Designing a nanobody against a YbaK domain protein

The target is a YbaK/aminoacyl-tRNA synthetase-associated domain-containing protein from Bacillota.

Target sequence: MDRNEVLDLLKQENIDYLMEEHPAVETIQEMERLALLNSETIVKNIFLRDDKKRNYYLLIVEKSKQINLKELRKLLDTRPLTFASEKDLFDYLGLVKGAVTPLGLLNDTTNRVQLVIDEEIKQFATVGVHPIDNEATVWLALDDLHKIIKKNGNEIRYISLK

Starting nanobody, numbered sequentially along the chain: QVQLQESGGGLVQAGGSLRLSCAASGRTSDIYSVGWFRQAPGKEREFVATIRYSNDRTYYTDSVKGRFTISRDNAKNTVYLQMNSLKPDDTAVYYCAAEVIRRLGGGGRELDLYWGQGTQVTVSS

Here is the predicted structure of the unmutated complex.
């Protein structure tokens, strides 16, 4: 799915969203310069796998949060974790480096990637995510994001990171 | 359709102050945010400050924090940039910009960006 197909899905599901187009961004620092919108609710996206390449996780957290993979392993009750490769990102999620987004789970036809959400994100009125490409940001309610990813068939987990 | 007109630019000595104004006209009820950008000769346009209309929340680039203050007067449809402790490096053409909500079918909204014509600020050493 591309940007337009994702936006069409949001419209079909009657999901309210706000979109802003911007130059391509690859880092949180670049996103912070987009201060004309709700930059505080832009989430950080981390694509992870276990050491055996059996389980894949897309973690979303508050943008300033630091992640300890050993702590995360224990919370997920899984094997040792590492960052998934750029090849894995493209193959499972149809995404390039710098454009990681939970909306990429709509491209996961195998449902191998689990969405992992830090509980802190529930406090946001909306979450800011890329609509597949990194030249736009879409804000929508977390419950709406949960609904469309669940309907796609992916497992969704909530954890409490410190 | 929103039109923006900047005013308040000029020549000022280092350490001085100016207040820029951005007057909005047209469909101002759909404005989401108004901000200020600046462009010095030979440089790219850069973000300075913005204010969100729904809650008056403000954001500033680091180089102006503590010196510049953005505010608005809703009754006049005008946004202000109070610039204090001006430095020669603040010399630029200052543009206001507005993000305006365009409603799409199915509950989607897109922000359209509108620019003013710019006002020159020159800070002499």
């Amino acid at each position: 799915m591309d940007r337009n197909e994702v936006l069409d899905l949001l419209k079909q599901e009657n999901i309210d969203y706000l979109m802003e187009e911007h130059p391509a961004v690859e880092t949180i620092q670049e996103m912070e310069r987009l201060a004309l919108l709700n930059s505080e609710t832009i989430v950080k996206n981390i694509f992870l796998r276990d050491d055996k390449k059996r389980n894949y996780y897309l973690l979303i957290v508050e943008k300033s949060k630091q992640i300890n993979l050993k702590e995360l392993r224990k919370l997920l009750d899984t094997r040792p974790l590492t960052f998934a490769s750029e090849k894995d990102l493209f193959d499972y999620l149809g995404l390039v480096k710098g454009a990681v987004t939970p909306l990429g789970l709509l491209n996961d036809t195998t449902n191998r990637v689990q969405l992992v959400i830090d509980e802190e994100i529930k406090q946001f009125a909306t979450v800011g995510v890329h609509p597949i490409d990194n030249e736009a940001t879409v804000w929508l309610a977390l419950d709406d994001l949960h609904k469309i990813i669940k309907k796609n068939g992916n497992e969704i987990r909530y954890i409490s990171l410190k | 359709q929103v039109q923006l007109q900047e005013s308040g630019g000029g020549l000022v000595q280092a350490g001085g102050s100016l207040r820029l104004s951005c007057a909005a006209s047209g469909r101002t009820s759909d404005i989401y945010s108004v901000g200020w950008f600046r462009q010095a000769p030979g440089k790219e346009r850069e973000f300075v400050a913005t204010i969100r209309y729904s809650n008056d929340r403000t954001y500033y680039t680091d180089s102006v924090k503590g010196r510049f203050t953005i505010s608005r007067d809703n009754a006049k449809n005008t946004v202000y940039l109070q610039m204090n402790s001006l430095k020669p490096d603040d010399t630029a053409v200052y543009y206001c910009a507005a993000e305006v909500i365009r409603r799409l079918g199915g509950g989607g909204r897109e922000l359209d960006l509108y620019w003013g014509q710019g006002t020159q600020v020159t800070v002499s050493s």

All structures and binding effects here are computed, and none has been tested experimentally.

The first variant combines R57H in CDR2 with G108P in CDR3. R57 forms a salt bridge with target E40, while G108 only grazes target Y17. Predicted affinity is lower, and the starting design remains the current lead. The variant cannot be placed reliably, so any explanation is tentative: histidine is shorter than arginine and mostly uncharged, and proline restricts the backbone.

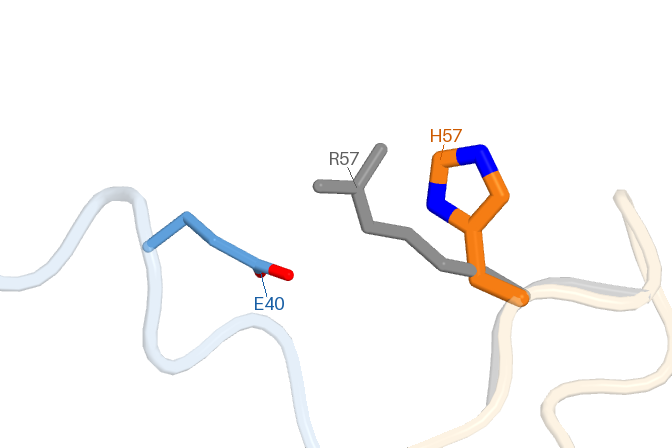
R57H overlaid on the earlier pose near target E40, with the old side chain gray, the new one orange and target residues blue. The close-ups each come from a single predicted structure, whose polar contacts are dashed; the text goes by what most predictions agree on, which may be fewer bonds.

E110Y and L111R alter neighboring CDR3 residues. E110 lies against target M19, close to the like charge of E21; L111 contacts target L18 and L37 and hydrogen-bonds to M19 backbone to backbone. This variant is expected to be a weaker binder. No dependable pose emerges, but placing a charge against the target's leucines is plausibly costly.

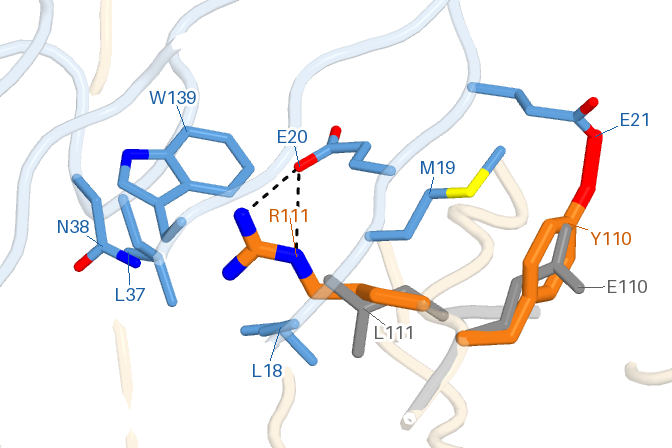
E110Y and L111R with target L18 to E21, L37 and N38.

Y59F removes the CDR2 hydroxyl that hydrogen-bonds to target E40, and E110K reverses the charge beside target E21. The modelled interface improves greatly, making this the current lead. K110 keeps the M19 contact and forms a salt bridge with E21, F59 just brushes E40, and nanobody L104 gains contact with target Y17. Turning repulsion into attraction is the likeliest explanation, although neither mutation is tested alone.

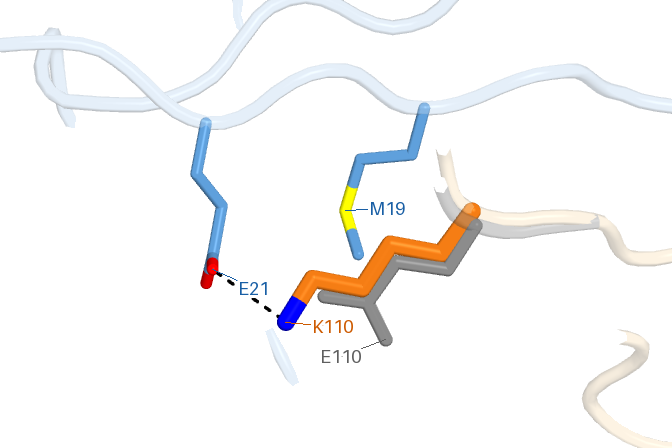
E110K with target M19 and E21.

Next come Y32Q and L111M. In the current lead, Y32 of CDR1 touches target L18 and hydrogen-bonds to N38, while L111 rests on target L18 and E20. Predicted affinity is lower. M111 preserves the leucine's contacts and adds target L37, but Q32 finds no stable partner and nanobody L104 leaves target Y17. The lost contacts probably outweigh the gain.

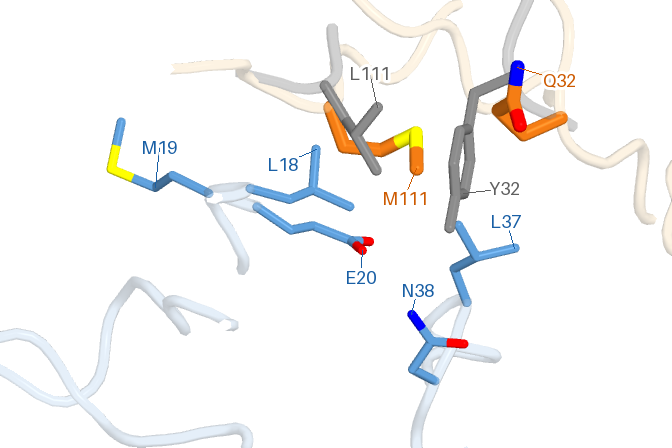
Y32Q and L111M with target L18 to E20, L37 and N38.

S33A, R52F and E99Q span all three CDRs. S33 has no persistent contact, R52 hydrogen-bonds to target N38 and pairs with E40, and E99 sits near the like-charged target E20. The modelled interface deteriorates. Q99 hydrogen-bonds to E20, F52 meets target L36 and L37, and A33 skims L36. Losing the R52 salt bridge may cost more than relieving the repulsion returns.

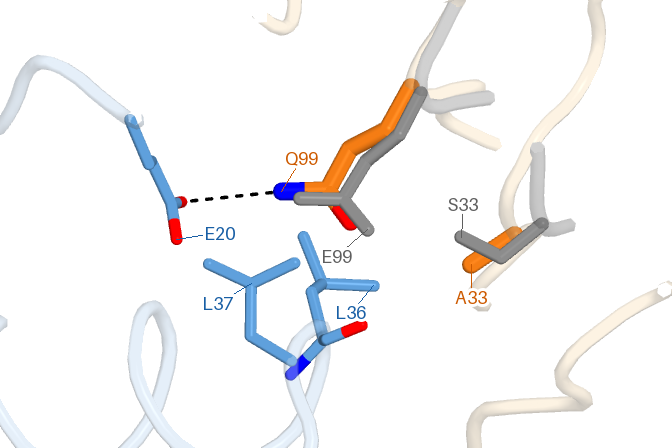
S33A and E99Q with target E20, L36 and L37.

G107L and G108P replace adjacent CDR3 glycines: the first shares a backbone hydrogen bond with target Y17, and the second lightly touches it. A much weaker binder is expected. The pose is uncertain, but the loop may need glycine's flexibility to lie along the target strand.

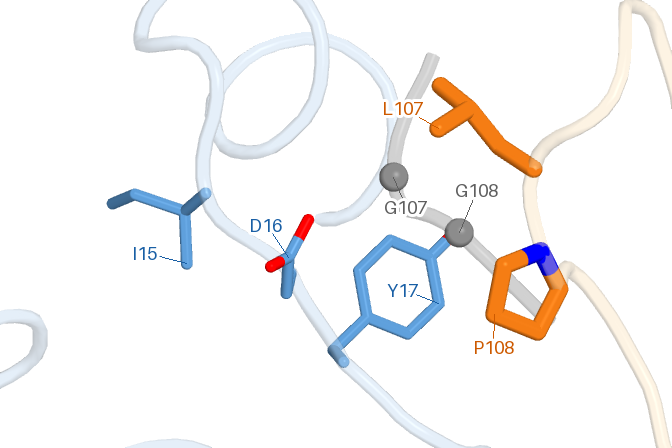
G107L and G108P overlaid on the earlier pose beside target I15, D16 and Y17.

N55D changes a CDR2 residue with no lasting target contact, and E99R reverses the charge facing target E20. Predicted affinity is higher, and both mutations enter the current lead. R99 forms a salt bridge with E20, lies against target L37 and hydrogen-bonds to the backbone of L34 and A35. Since D55 still has no steady partner, the long, positive arginine is the more likely contributor.

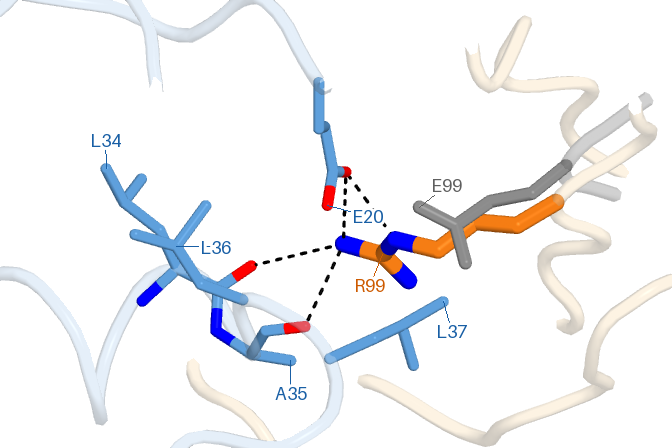
E99R with target E20 and L34 to L37.

The next variant pairs S33A with G108L. S33 now touches target L37, and G108 still grazes target Y17. The modelled interface deteriorates sharply. Without a trustworthy pose the cause is unresolved, although a substitution at 108 again accompanies a loss.

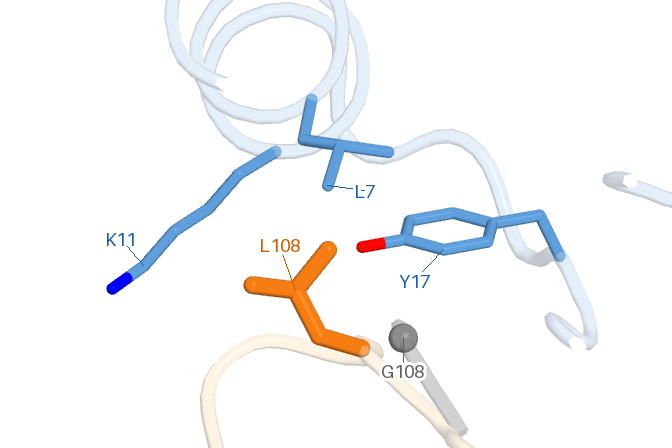
G108L with target L7, K11 and Y17.

G107I and G108R put large side chains on the glycines beside target Y17. Predicted affinity is far lower. I107 contacts target N14, I15 and D16 but lacks the backbone bond to Y17, and R108 presses against Y17 and the like-charged K11. Nanobody R109 gains a salt bridge with target D16, while Y32 loses its bond to target N38. Disrupted backbone pairing and charge repulsion probably dominate.

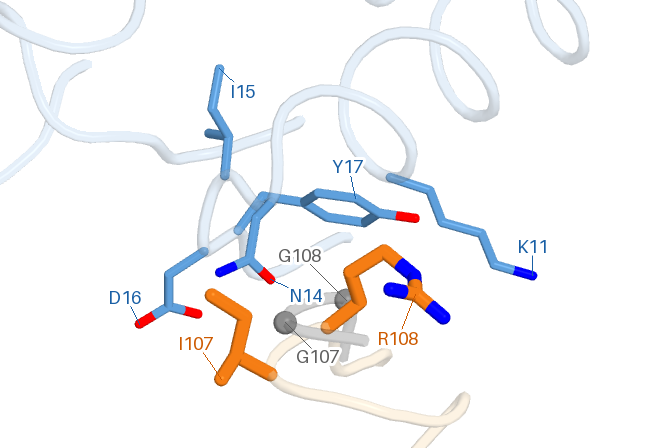
G107I and G108R with target K11 and N14 to Y17.

K110P and L111I change the residue paired with target E21 and its neighbor, which contacts target L18, E20 and L37 and bonds to the M19 backbone. This is expected to be a much weaker binder. Its placement is unreliable, but proline removes the charge and a backbone NH, and is generally ill suited to strand pairing.

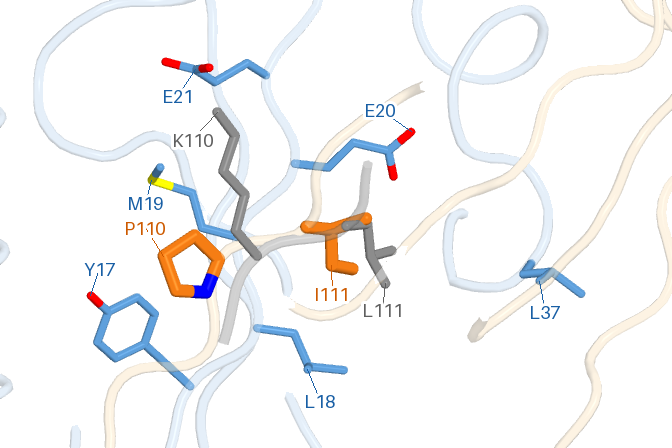
K110P and L111I with target Y17 to E21 and L37.

F59V, R109I and K110F arrive together. F59 rests against target E40, R109 makes backbone hydrogen bonds with target Y17 and M19, and K110 pairs with target E21. Predicted affinity is much lower. I109 retains the backbone bonds and F110 still covers M19 and E21, but the salt bridge is gone and V59 loses touch with the target. Hydrophobic contact seems a poor substitute for charge pairing here.

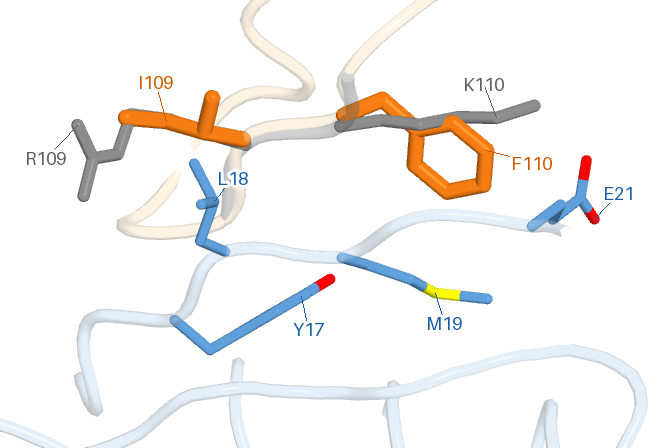
R109I and K110F with target Y17, L18, M19 and E21.

R57Y and G108W introduce aromatics in place of a salt bridge to target E40 and a glancing contact with target Y17. The modelled interface deteriorates markedly. No pose is secure enough to distinguish the effect of lost charge from that of added bulk.

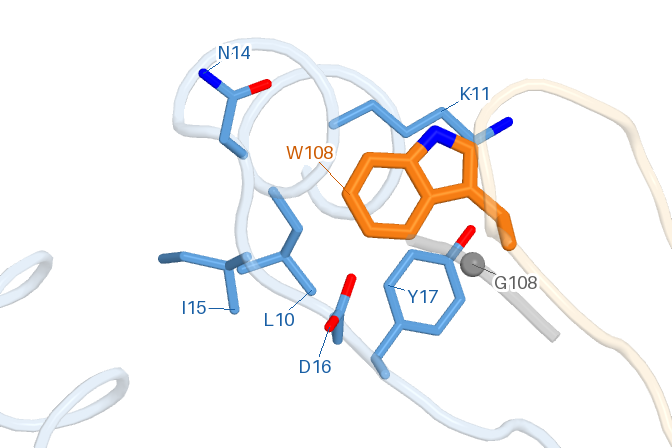
G108W with target L10, K11 and N14 to Y17.

S33I, R52L and F59W come next. S33 touches target L37, R52 engages target N38 and E40, and F59 also contacts E40. A weaker binder is expected. I33 keeps the L37 contact, but L52 and W59 only skim L37 and E40, respectively, and nanobody Y32 loses its bond to N38. The loss of polar interactions around this target loop is a plausible cause.

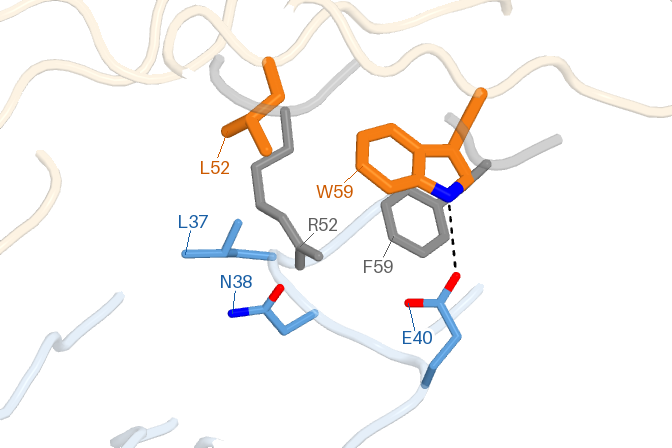
R52L and F59W with target L37, N38 and E40.

Y32K and S33N alter CDR1, alongside R109S in CDR3. Y32 contacts target L18, L37 and N38, S33 touches L37, and R109 bonds through its backbone to target Y17 and M19. The modelled interface improves, and all three mutations join the current lead. K32 and N33 both contact L37, and S109 keeps the backbone bonds. Nanobody R52 now also rests on L37, and I101 on L18. This repacking may help, but the contacts do not single out a responsible mutation.

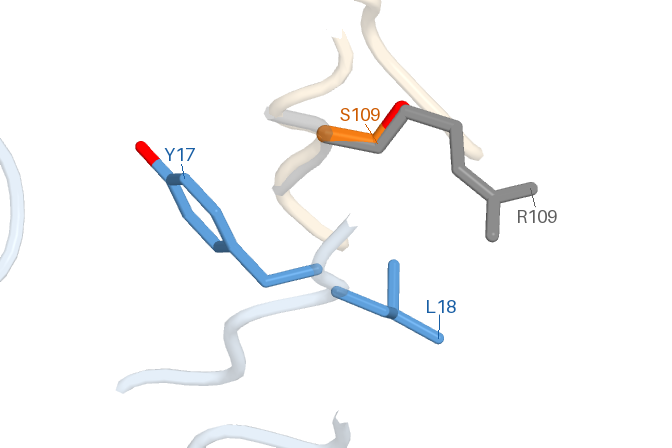
R109S with target Y17 and L18.

R52H and R99N shorten the arginines that pair with target E40 and E20 and hydrogen-bond to the target backbone. Predicted affinity is substantially lower. Both replacements make only faint contacts, the pose shifts, and K32 takes over from I101 against target L18. These positions probably need both reach and positive charge.

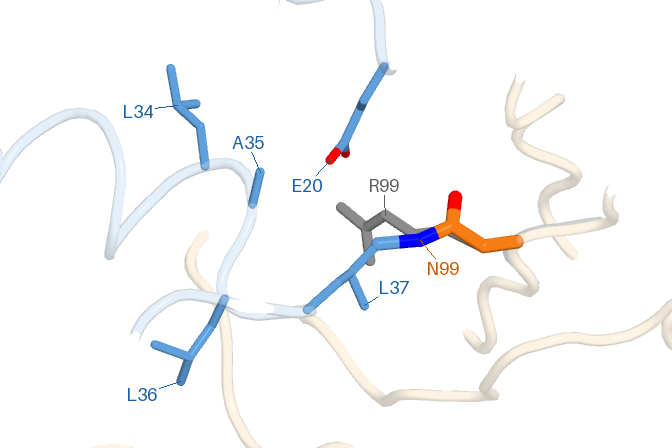
R99N with target E20 and L34 to L37.

G108F and K110L replace the glycine near target Y17 and the lysine against target M19 and E21. The variant is expected to be a far weaker binder. Its pose is undetermined, but bulk at 108 and loss of the E21 salt bridge both echo earlier declines.

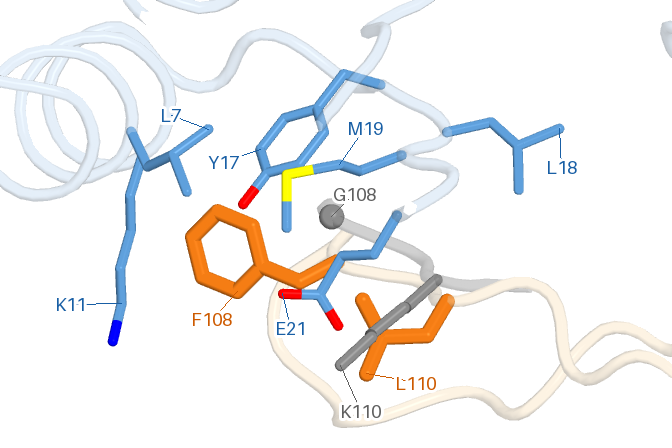
G108F and K110L with target K11, Y17, M19 and E21.

The best design overall is the lead carrying Y32K, S33N, N55D, Y59F, E99R, R109S and E110K. Its interface is modelled with confidence, and its predicted affinity is far higher than that of the starting nanobody.

Final sequence: QVQLQESGGGLVQAGGSLRLSCAASGRTSDIKNVGWFRQAPGKEREFVATIRYSDDRTFYTDSVKGRFTISRDNAKNTVYLQMNSLKPDDTAVYYCAARVIRRLGGGGSKLDLYWGQGTQVTVSS

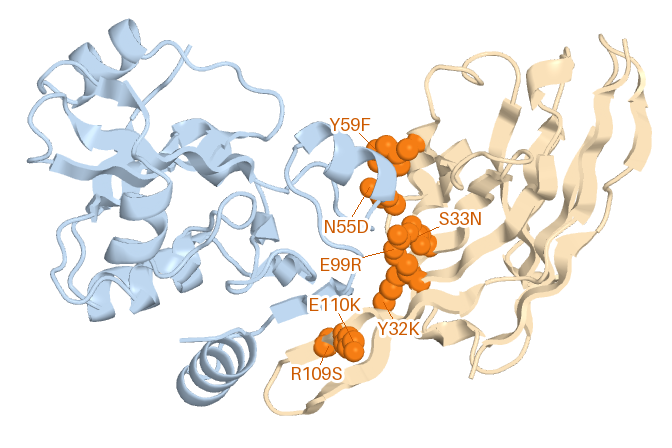
The final complex, with the target pale blue, the nanobody pale orange and mutated side chains as orange spheres.

For this target, the predictions favor long, positive side chains facing its glutamates: nanobody R99 at E20, K110 at E21 and R52 at E40. They also favor a CDR3 that pairs with the target backbone at Y17 and M19 through G107, S109 and L111. Position 109 contributes mainly backbone, so a small side chain suffices. Target L18 and L37 suit hydrophobic contact from nanobody I101 and L111, with K32 and N33 also covering L37.

The changes to avoid are acidic residues opposite the target's glutamates, neutral replacements for their basic partners, and proline or bulk at 107 and 108. Because every variant combines mutations, these preferences are inferred from recurring patterns rather than isolated effects.